# Design review: a minibinder for a response regulatory domain-containing protein

The target is a response regulatory domain-containing protein from Methylophilaceae.

Target sequence: MERERIHVMLVEDSALIREALREALDGSSVASFDGFAAGSAEAIALLRSRRFDMVVVDIELAHGTGFDVLQDINKPDFPYPPPITMVLTNHAYVIYRHRAQALGVKYFFDKSMHFDEAIEAIEKEANTLLDGNNR

Starting binder: MSRDRRRRKNERAPPRLEPLLDALLAQLGGIPDSGSVNREEFEKLAHTAVLIFSILLRYFRRHGGHRHEDEVRNERRRLLDFFERRAERR

Modelled complex:
Amino acid sequence: MERERIHVMLVEDSALIREALREALDGSSVASFDGFAAGSAEAIALLRSRRFDMVVVDIELAHGTGFDVLQDINKPDFPYPPPITMVLTNHAYVIYRHRAQALGVKYFFDKSMHFDEAIEAIEKEANTLLDGNNR
Amino acid sequence: MSRDRRRRKNERAPPRLEPLLDALLAQLGGIPDSGSVNREEFEKLAHTAVLIFSILLRYFRRHGGHRHEDEVRNERRRLLDFFERRAERR
Repeated sequence: MERERIHVMLVEDSALIREALREALDGSSVASFDGFAAGSAEAIALLRSRRFDMVVVDIELAHGTGFDVLQDINKPDFPYPPPITMVLTNHAYVIYRHRAQALGVKYFFDKSMHFDEAIEAIEKEANTLLDGNNR
Repeated sequence: MSRDRRRRKNERAPPRLEPLLDALLAQLGGIPDSGSVNREEFEKLAHTAVLIFSILLRYFRRHGGHRHEDEVRNERRRLLDFFERRAERR
């Protein structure tokens, strides 16, 4: 019996980095990046159009910020159960970490220093969600 | 089940990152830190390179290695060490 994969949204303005992260998760049996946005407005529209289990968001985007996305997920009119949120950014400043934490972010990782930890966290959450479905 | 599907699975196209591998190694591995490189541009390139190298190393492990695996690992380590030294110096 084939297991379902959790659906992960990626918000990242670099097309190269988006494709690289997609490829990094392609080998996973439990999770996939299957929603992509380059800016905050596009991300918010997609997140409101269908359900995702997790959202991975960069803070500094060419258009808008990752904080705009995180704030929208927290709005009372968000149409789905809130996804698990992860920040993955080259700008891992303490003030950004604190602001993300105040917005309910579960994981805050530096892209270059903590890439493996970010992938491991996604797969850990996927296994937890999928094991709950098997019950 | 088609024979072509099995061949194409084993002959998957190289990742989008493979054409960049030689360029990244040349830009970062062969160039000493000189005054002609903008510091901000170098750090941005280096952060991107560390991420790409980390992804490639994960890919190589899943696909039985690669001819550049040792070089990529060494360059990633050098860049991470560079970041650690700059963080310590303030």

All structures and binding effects described here were predicted by computation, and none was measured experimentally.

## 1. H47K/Y59L

Both substitutions fell in the binder's second helix, where H47 rested against target N90 and hydrogen-bonded to S112, while Y59 only grazed target E23. The variant was predicted to improve binding and became the current lead.

The binder settled into a different position. K47 hydrogen-bonded to the backbone of target N90 and, through its own backbone, to S112, and L59 lay against target E23. Binder R16 gained a salt bridge to target E19 but also approached the like-charged R22, and binder R62 found the backbone of target E23. A flexible lysine and a smaller leucine may have allowed a better fit, though their contributions could not be separated.

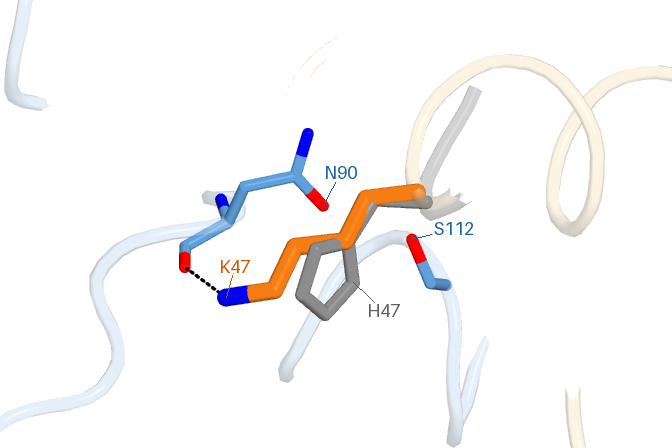
H47K beside target N90 and S112, with the old side chain in gray, the new one in orange and target residues in blue. Each close-up shows one of several predicted models, with close polar atoms joined by dashes; some don't hold up in repeat predictions, and the text doesn't count them.

## 2. K47Y/V50T

In the current lead, K47 engaged the target loop residues N90 and S112, and nearby V50 leaned on S112. Changing both was computed to be unfavorable.

Y47 reached target N90, S112 and M113 and hydrogen-bonded to D110, but lacked the lysine's bond to the N90 backbone. T50 still met S112. Farther away, binder I55 lost target L21 and binder R58 lost a salt bridge to target D116, suggesting that the new local contacts came at a cost elsewhere.

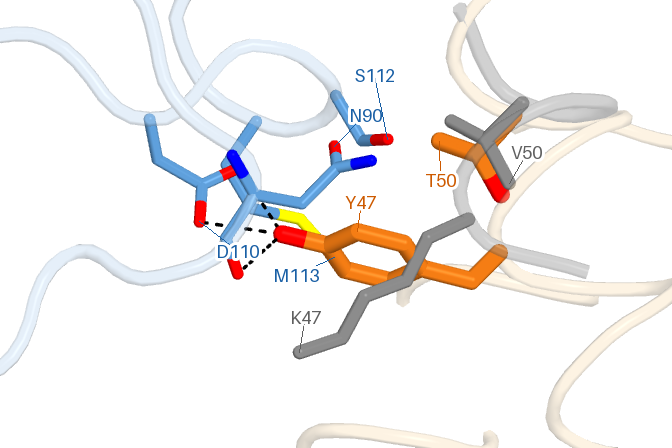
K47Y/V50T with target N90, D110, S112 and M113.

## 3. I55P

Binder I55, in the middle of helix 2, sat against a nonpolar patch formed by target A20, L21, A24 and F115. Proline was predicted to weaken binding severely, and no reliable complex emerged. Lacking a backbone amide hydrogen, it probably disrupted the helix while also withdrawing hydrophobic bulk from the patch.

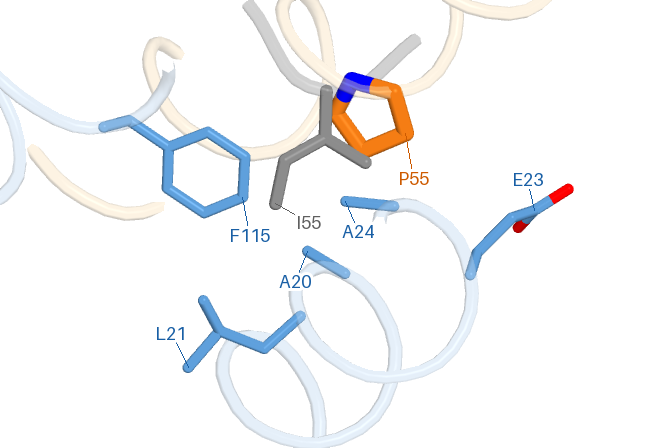
I55P with target A20, L21, E23, A24 and F115.

## 4. V50S/R62K

Binder V50 touched target S112, while R62, farther along helix 2, hydrogen-bonded to the backbone of target E23 and contacted G27. This variant ranked far lower than the current lead, and its placement on the target was uncertain. Serine gives up valine's nonpolar surface, and lysine keeps arginine's charge but changes its hydrogen-bonding geometry. Either could have contributed.

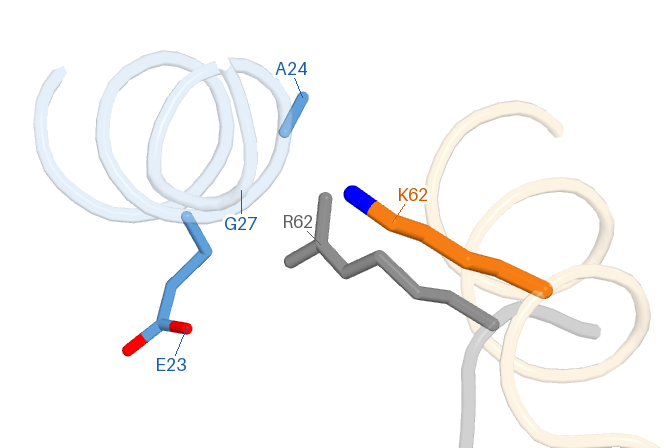
R62K near target E23, A24 and G27.

## 5. L51F/R62M

L51, in binder helix 2, nestled among target I17, K111 and F115, and R62 lay by target E23 and G27. Together the substitutions were predicted to strengthen binding greatly, and the variant took over as the current lead.

F51 kept the leucine's partners and also reached target L21, while M62 traded the backbone hydrogen bond for contact with target A24. As the binder repositioned, its L20 moved from target L16 to E19, A20 and E23. Binder K47 no longer rested on target N90, nor I55 on A24. The ring plausibly filled the hydrophobic pocket more completely, and methionine may have suited the small nonpolar A24, but neither substitution was tested alone.

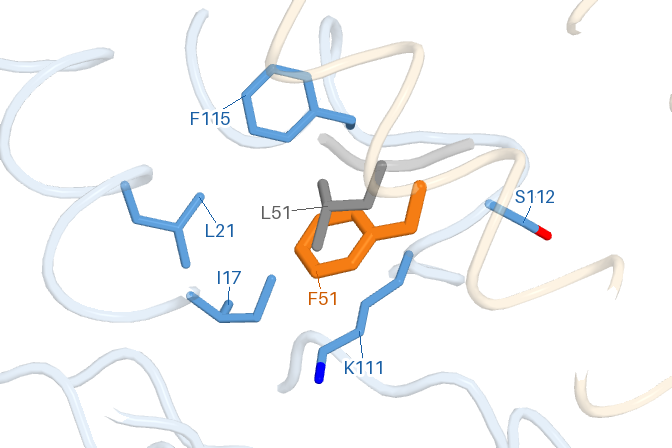
L51F among target I17, L21, K111, S112 and F115.

## 6. K9Q

K9 lay in a loop near the binder's N-terminus and had no persistent contact with the target. Glutamine left predicted binding essentially unchanged, and the current lead was retained. Q9 also stayed clear of the target, which probably explained why losing the charge mattered so little.

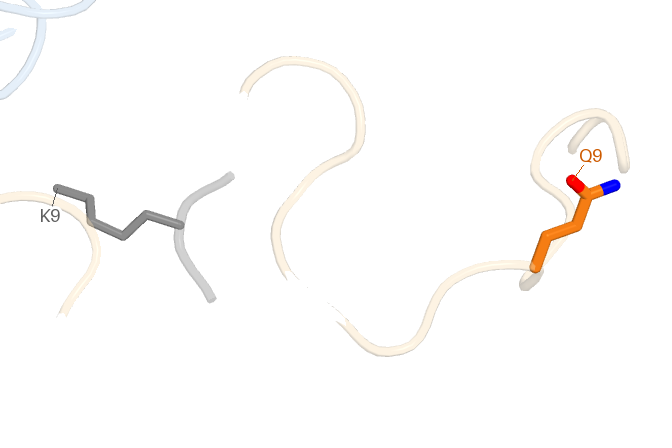
K9Q, with the earlier binder superimposed on the variant and no target residue near enough to draw.

## 7. V50M

Binder V50 still bordered target S112. With methionine in its place, the design ranked lower.

M50 found no partner beyond S112. In helix 1, binder L20 slid from target E19 and E23 back to L16, and binder A23 lost target L16. The longer side chain may have fitted poorly against the target loop and nudged the binder out of position.

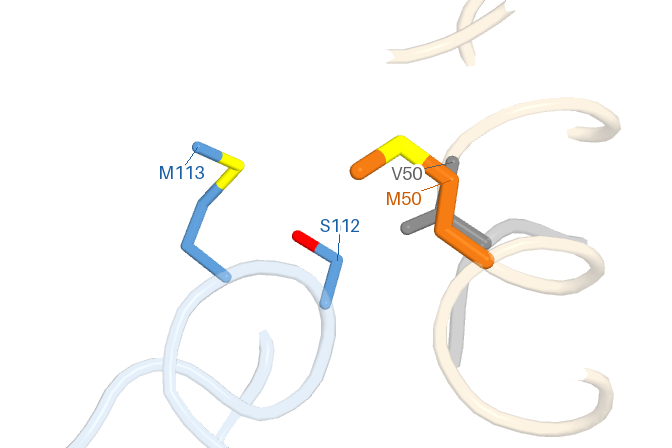
V50M beside target S112 and M113.

## 8. V50I/I55D

This variant altered V50, next to target S112, and I55, which covered target A20, L21 and F115. The pair was computed to be highly unfavorable and yielded no dependable binding geometry. Aspartate was the likelier cause, since burying a charge against nonpolar residues is costly, although an effect of I50 could not be excluded.

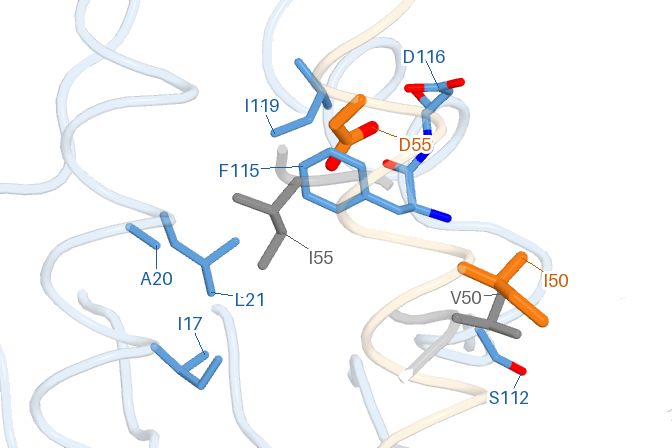
V50I/I55D superimposed on the current lead's complex, with target I17, A20, L21, S112, F115, D116 and I119.

## 9. R16L

R16, in binder helix 1, sat close to the similarly charged target R22. Leucine there was predicted to impair binding.

Binder L16 contacted target A20, and binder F51 reached target L88. However, binder L20 lost target E19 and E23, and binder L24 lost target L16. Any relief from charge repulsion was apparently outweighed by poorer seating of helix 1. The arginine may also have complemented the nearby target glutamates.

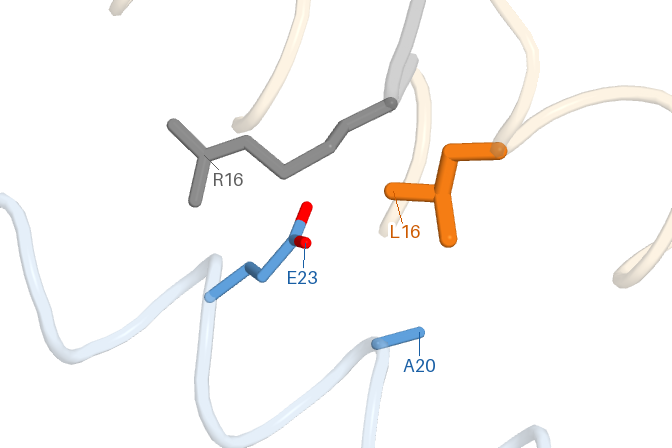
R16L near target A20 and E23, with the earlier binder superimposed on the variant.

## 10. R6S/F51M

R6 belonged to the binder's N-terminal loop and had no lasting target partner, whereas F51 occupied the pocket lined by target I17, L21, K111 and F115. The variant ranked far lower and could not be placed with confidence. Given its location, F51M was the more probable cause: methionine is hydrophobic but lacks the ring's bulk and rigidity.

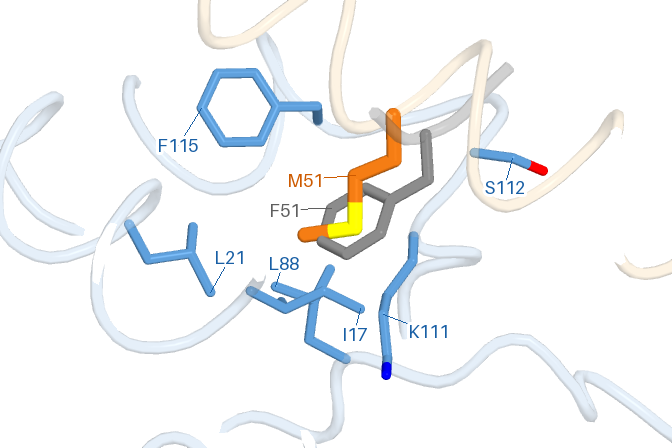
F51M with target I17, L21, L88, K111, S112 and F115.

## 11. R76F/L80V

In binder helix 3, R76 brushed target S112 and L80 rested on target M113. Replacing them was predicted to impair binding sharply, leaving no trustworthy complex. Valine is shorter than leucine and less suited to a helix, so it may have failed to reach M113, while phenylalanine put a bulky nonpolar ring near the polar S112. An effect on the binder's own fold was also possible.

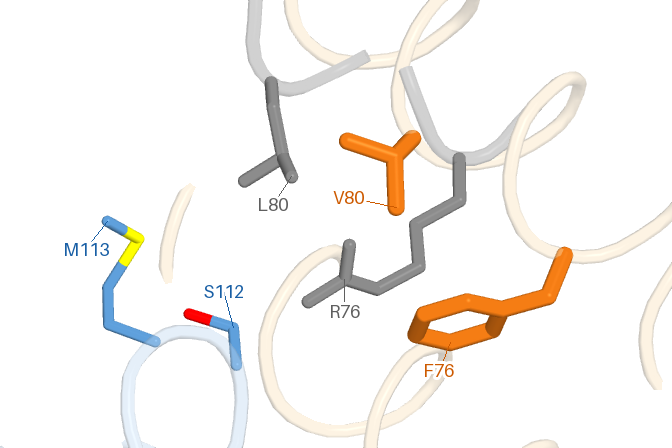
R76F/L80V superimposed on the current lead's complex, beside target S112 and M113.

## 12. L24Y/M62N

Binder L24, in helix 1, met target L16 and A20, and binder M62 lay against target A24. The computed effect of changing both was strongly unfavorable.

Y24 held no stable contact with the target, N62 hydrogen-bonded to the backbone of target A24, and binder L20 lost target E23. The new hydrogen bond apparently could not make up for the nonpolar contacts surrendered at both positions.

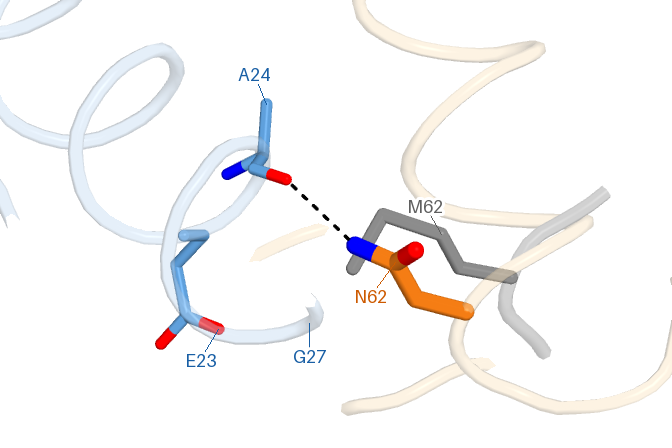
M62N near target E23, A24 and G27.

## 13. M62Y

Here binder M62, the partner of target A24, was changed alone. Tyrosine was predicted to weaken binding substantially.

Y62 contacted target G27 instead of A24. Binder L20 lost target E19 and E23, and binder A23 lost target L16. The rigid ring probably could not follow the surface as methionine had, and the disturbance seemed to spread to helix 1.

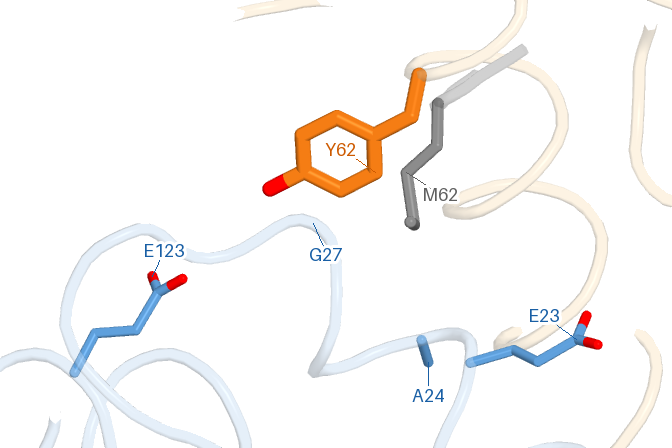
M62Y with target E23, A24, G27 and E123.

## 14. T48Q

T48, in binder helix 2, made only glancing contact with target N90. The glutamine variant ranked higher and became the current lead.

Q48 touched N90 just as lightly, so the contacts did not explain the gain. Glutamine favors helices more than the β-branched threonine does and may have steadied helix 2.

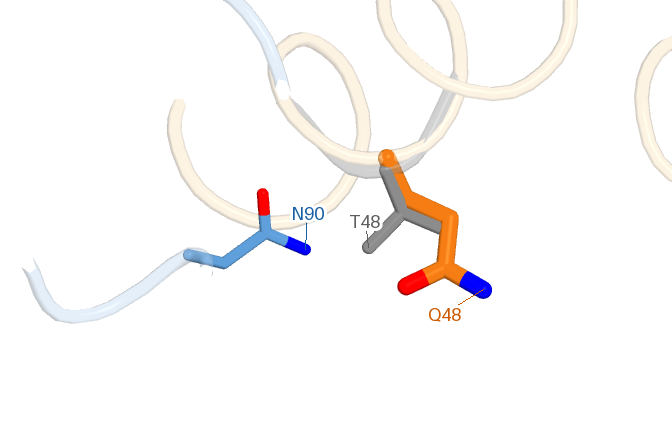
T48Q beside target N90.

## 15. N10I/R58V

Binder N10 was a loop residue without a regular target contact. R58, in helix 2, lay along target A24, F115 and I119, hydrogen-bonded to the A24 backbone and formed a salt bridge with E123. The variant ranked far lower, with no well-defined position on the target. Valine offers neither arginine's reach nor its polar tip, which made R58V the likelier explanation.

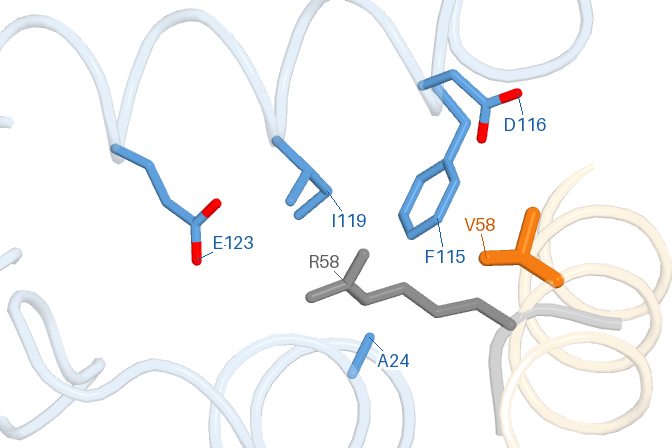
R58V with target A24, F115, D116, I119 and E123.

## 16. F51N/R58E

Binder F51 filled the pocket around target I17, L21, K111 and F115, and R58 spanned target A24, F115, I119 and E123. Predicted binding weakened drastically, and no credible complex was obtained. Asparagine would put a small polar group in a largely hydrophobic site, and glutamate would face the like-charged E123. Either might have been enough.

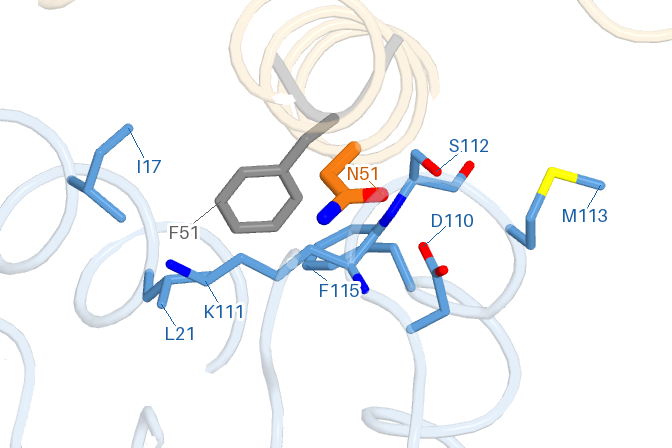
F51N superimposed on the current lead's complex, with target I17, L21, D110, K111, S112, M113 and F115.

## 17. V50M

Methionine again replaced V50 beside target S112, now in a binder carrying Q48. It was computed to be strongly unfavorable, more so than in variant 7.

M50 kept no consistent target contact. Binder Q48, I52 and R58 gained target I17, L16 and D116, respectively, while binder L20, L24 and S54 lost target E23, A20 and F115. As before, the long side chain seemed to unsettle the wider interface.

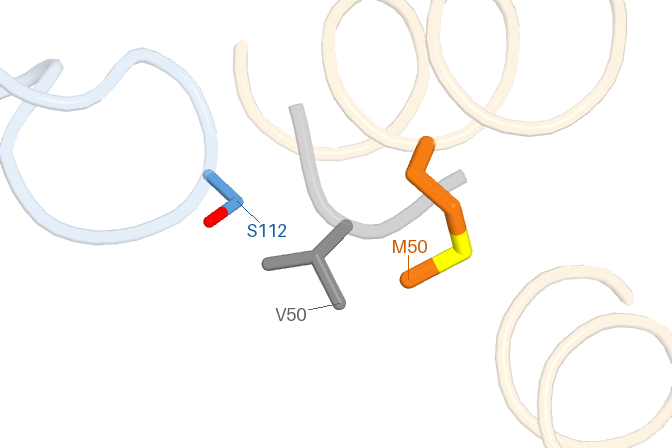
V50M beside target S112.

## The best design

Variant 14, carrying H47K/T48Q/L51F/Y59L/R62M, was the best overall. It ranked far higher than the starting binder, and its interface was predicted with confidence.

Final binder: MSRDRRRRKNERAPPRLEPLLDALLAQLGGIPDSGSVNREEFEKLAKQAVFIFSILLRLFRMHGGHRHEDEVRNERRRLLDFFERRAERR

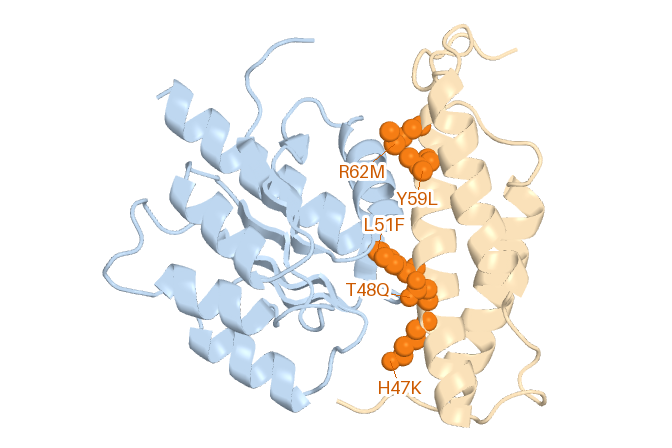
The final complex, with the target in pale blue, the binder in pale orange and side chains that differ from the start as orange spheres.

## What the target wants from a binder

The predictions favored a helix presenting hydrophobic side chains to target I17, A20, L21 and F115, with an aromatic ring at binder position 51 and isoleucine at 55. Beside them, arginine at 58 supplied both a long stem for target F115 and I119 and a positive tip for E123. Leucine at 59 and methionine at 62 covered target A24. Much of this evidence came from paired substitutions, so individual roles remained inferences.

Around that core, the preferred design had lysine at 47 and a compact valine at 50 against target S112, a helix-friendly glutamine at 48, and leucine at 80 against target M113. In helix 1 it kept R16, with L20 and L24 lying along the target helix from L16 to E23. Binder position 9 tolerated glutamine.

The predictions argued against proline in the middle of helix 2, polar or charged groups in the hydrophobic core, a short or acidic residue at 58, methionine at 50 and tyrosine at 62. New local contacts were often a poor trade when binder helix 1 lost some of its own.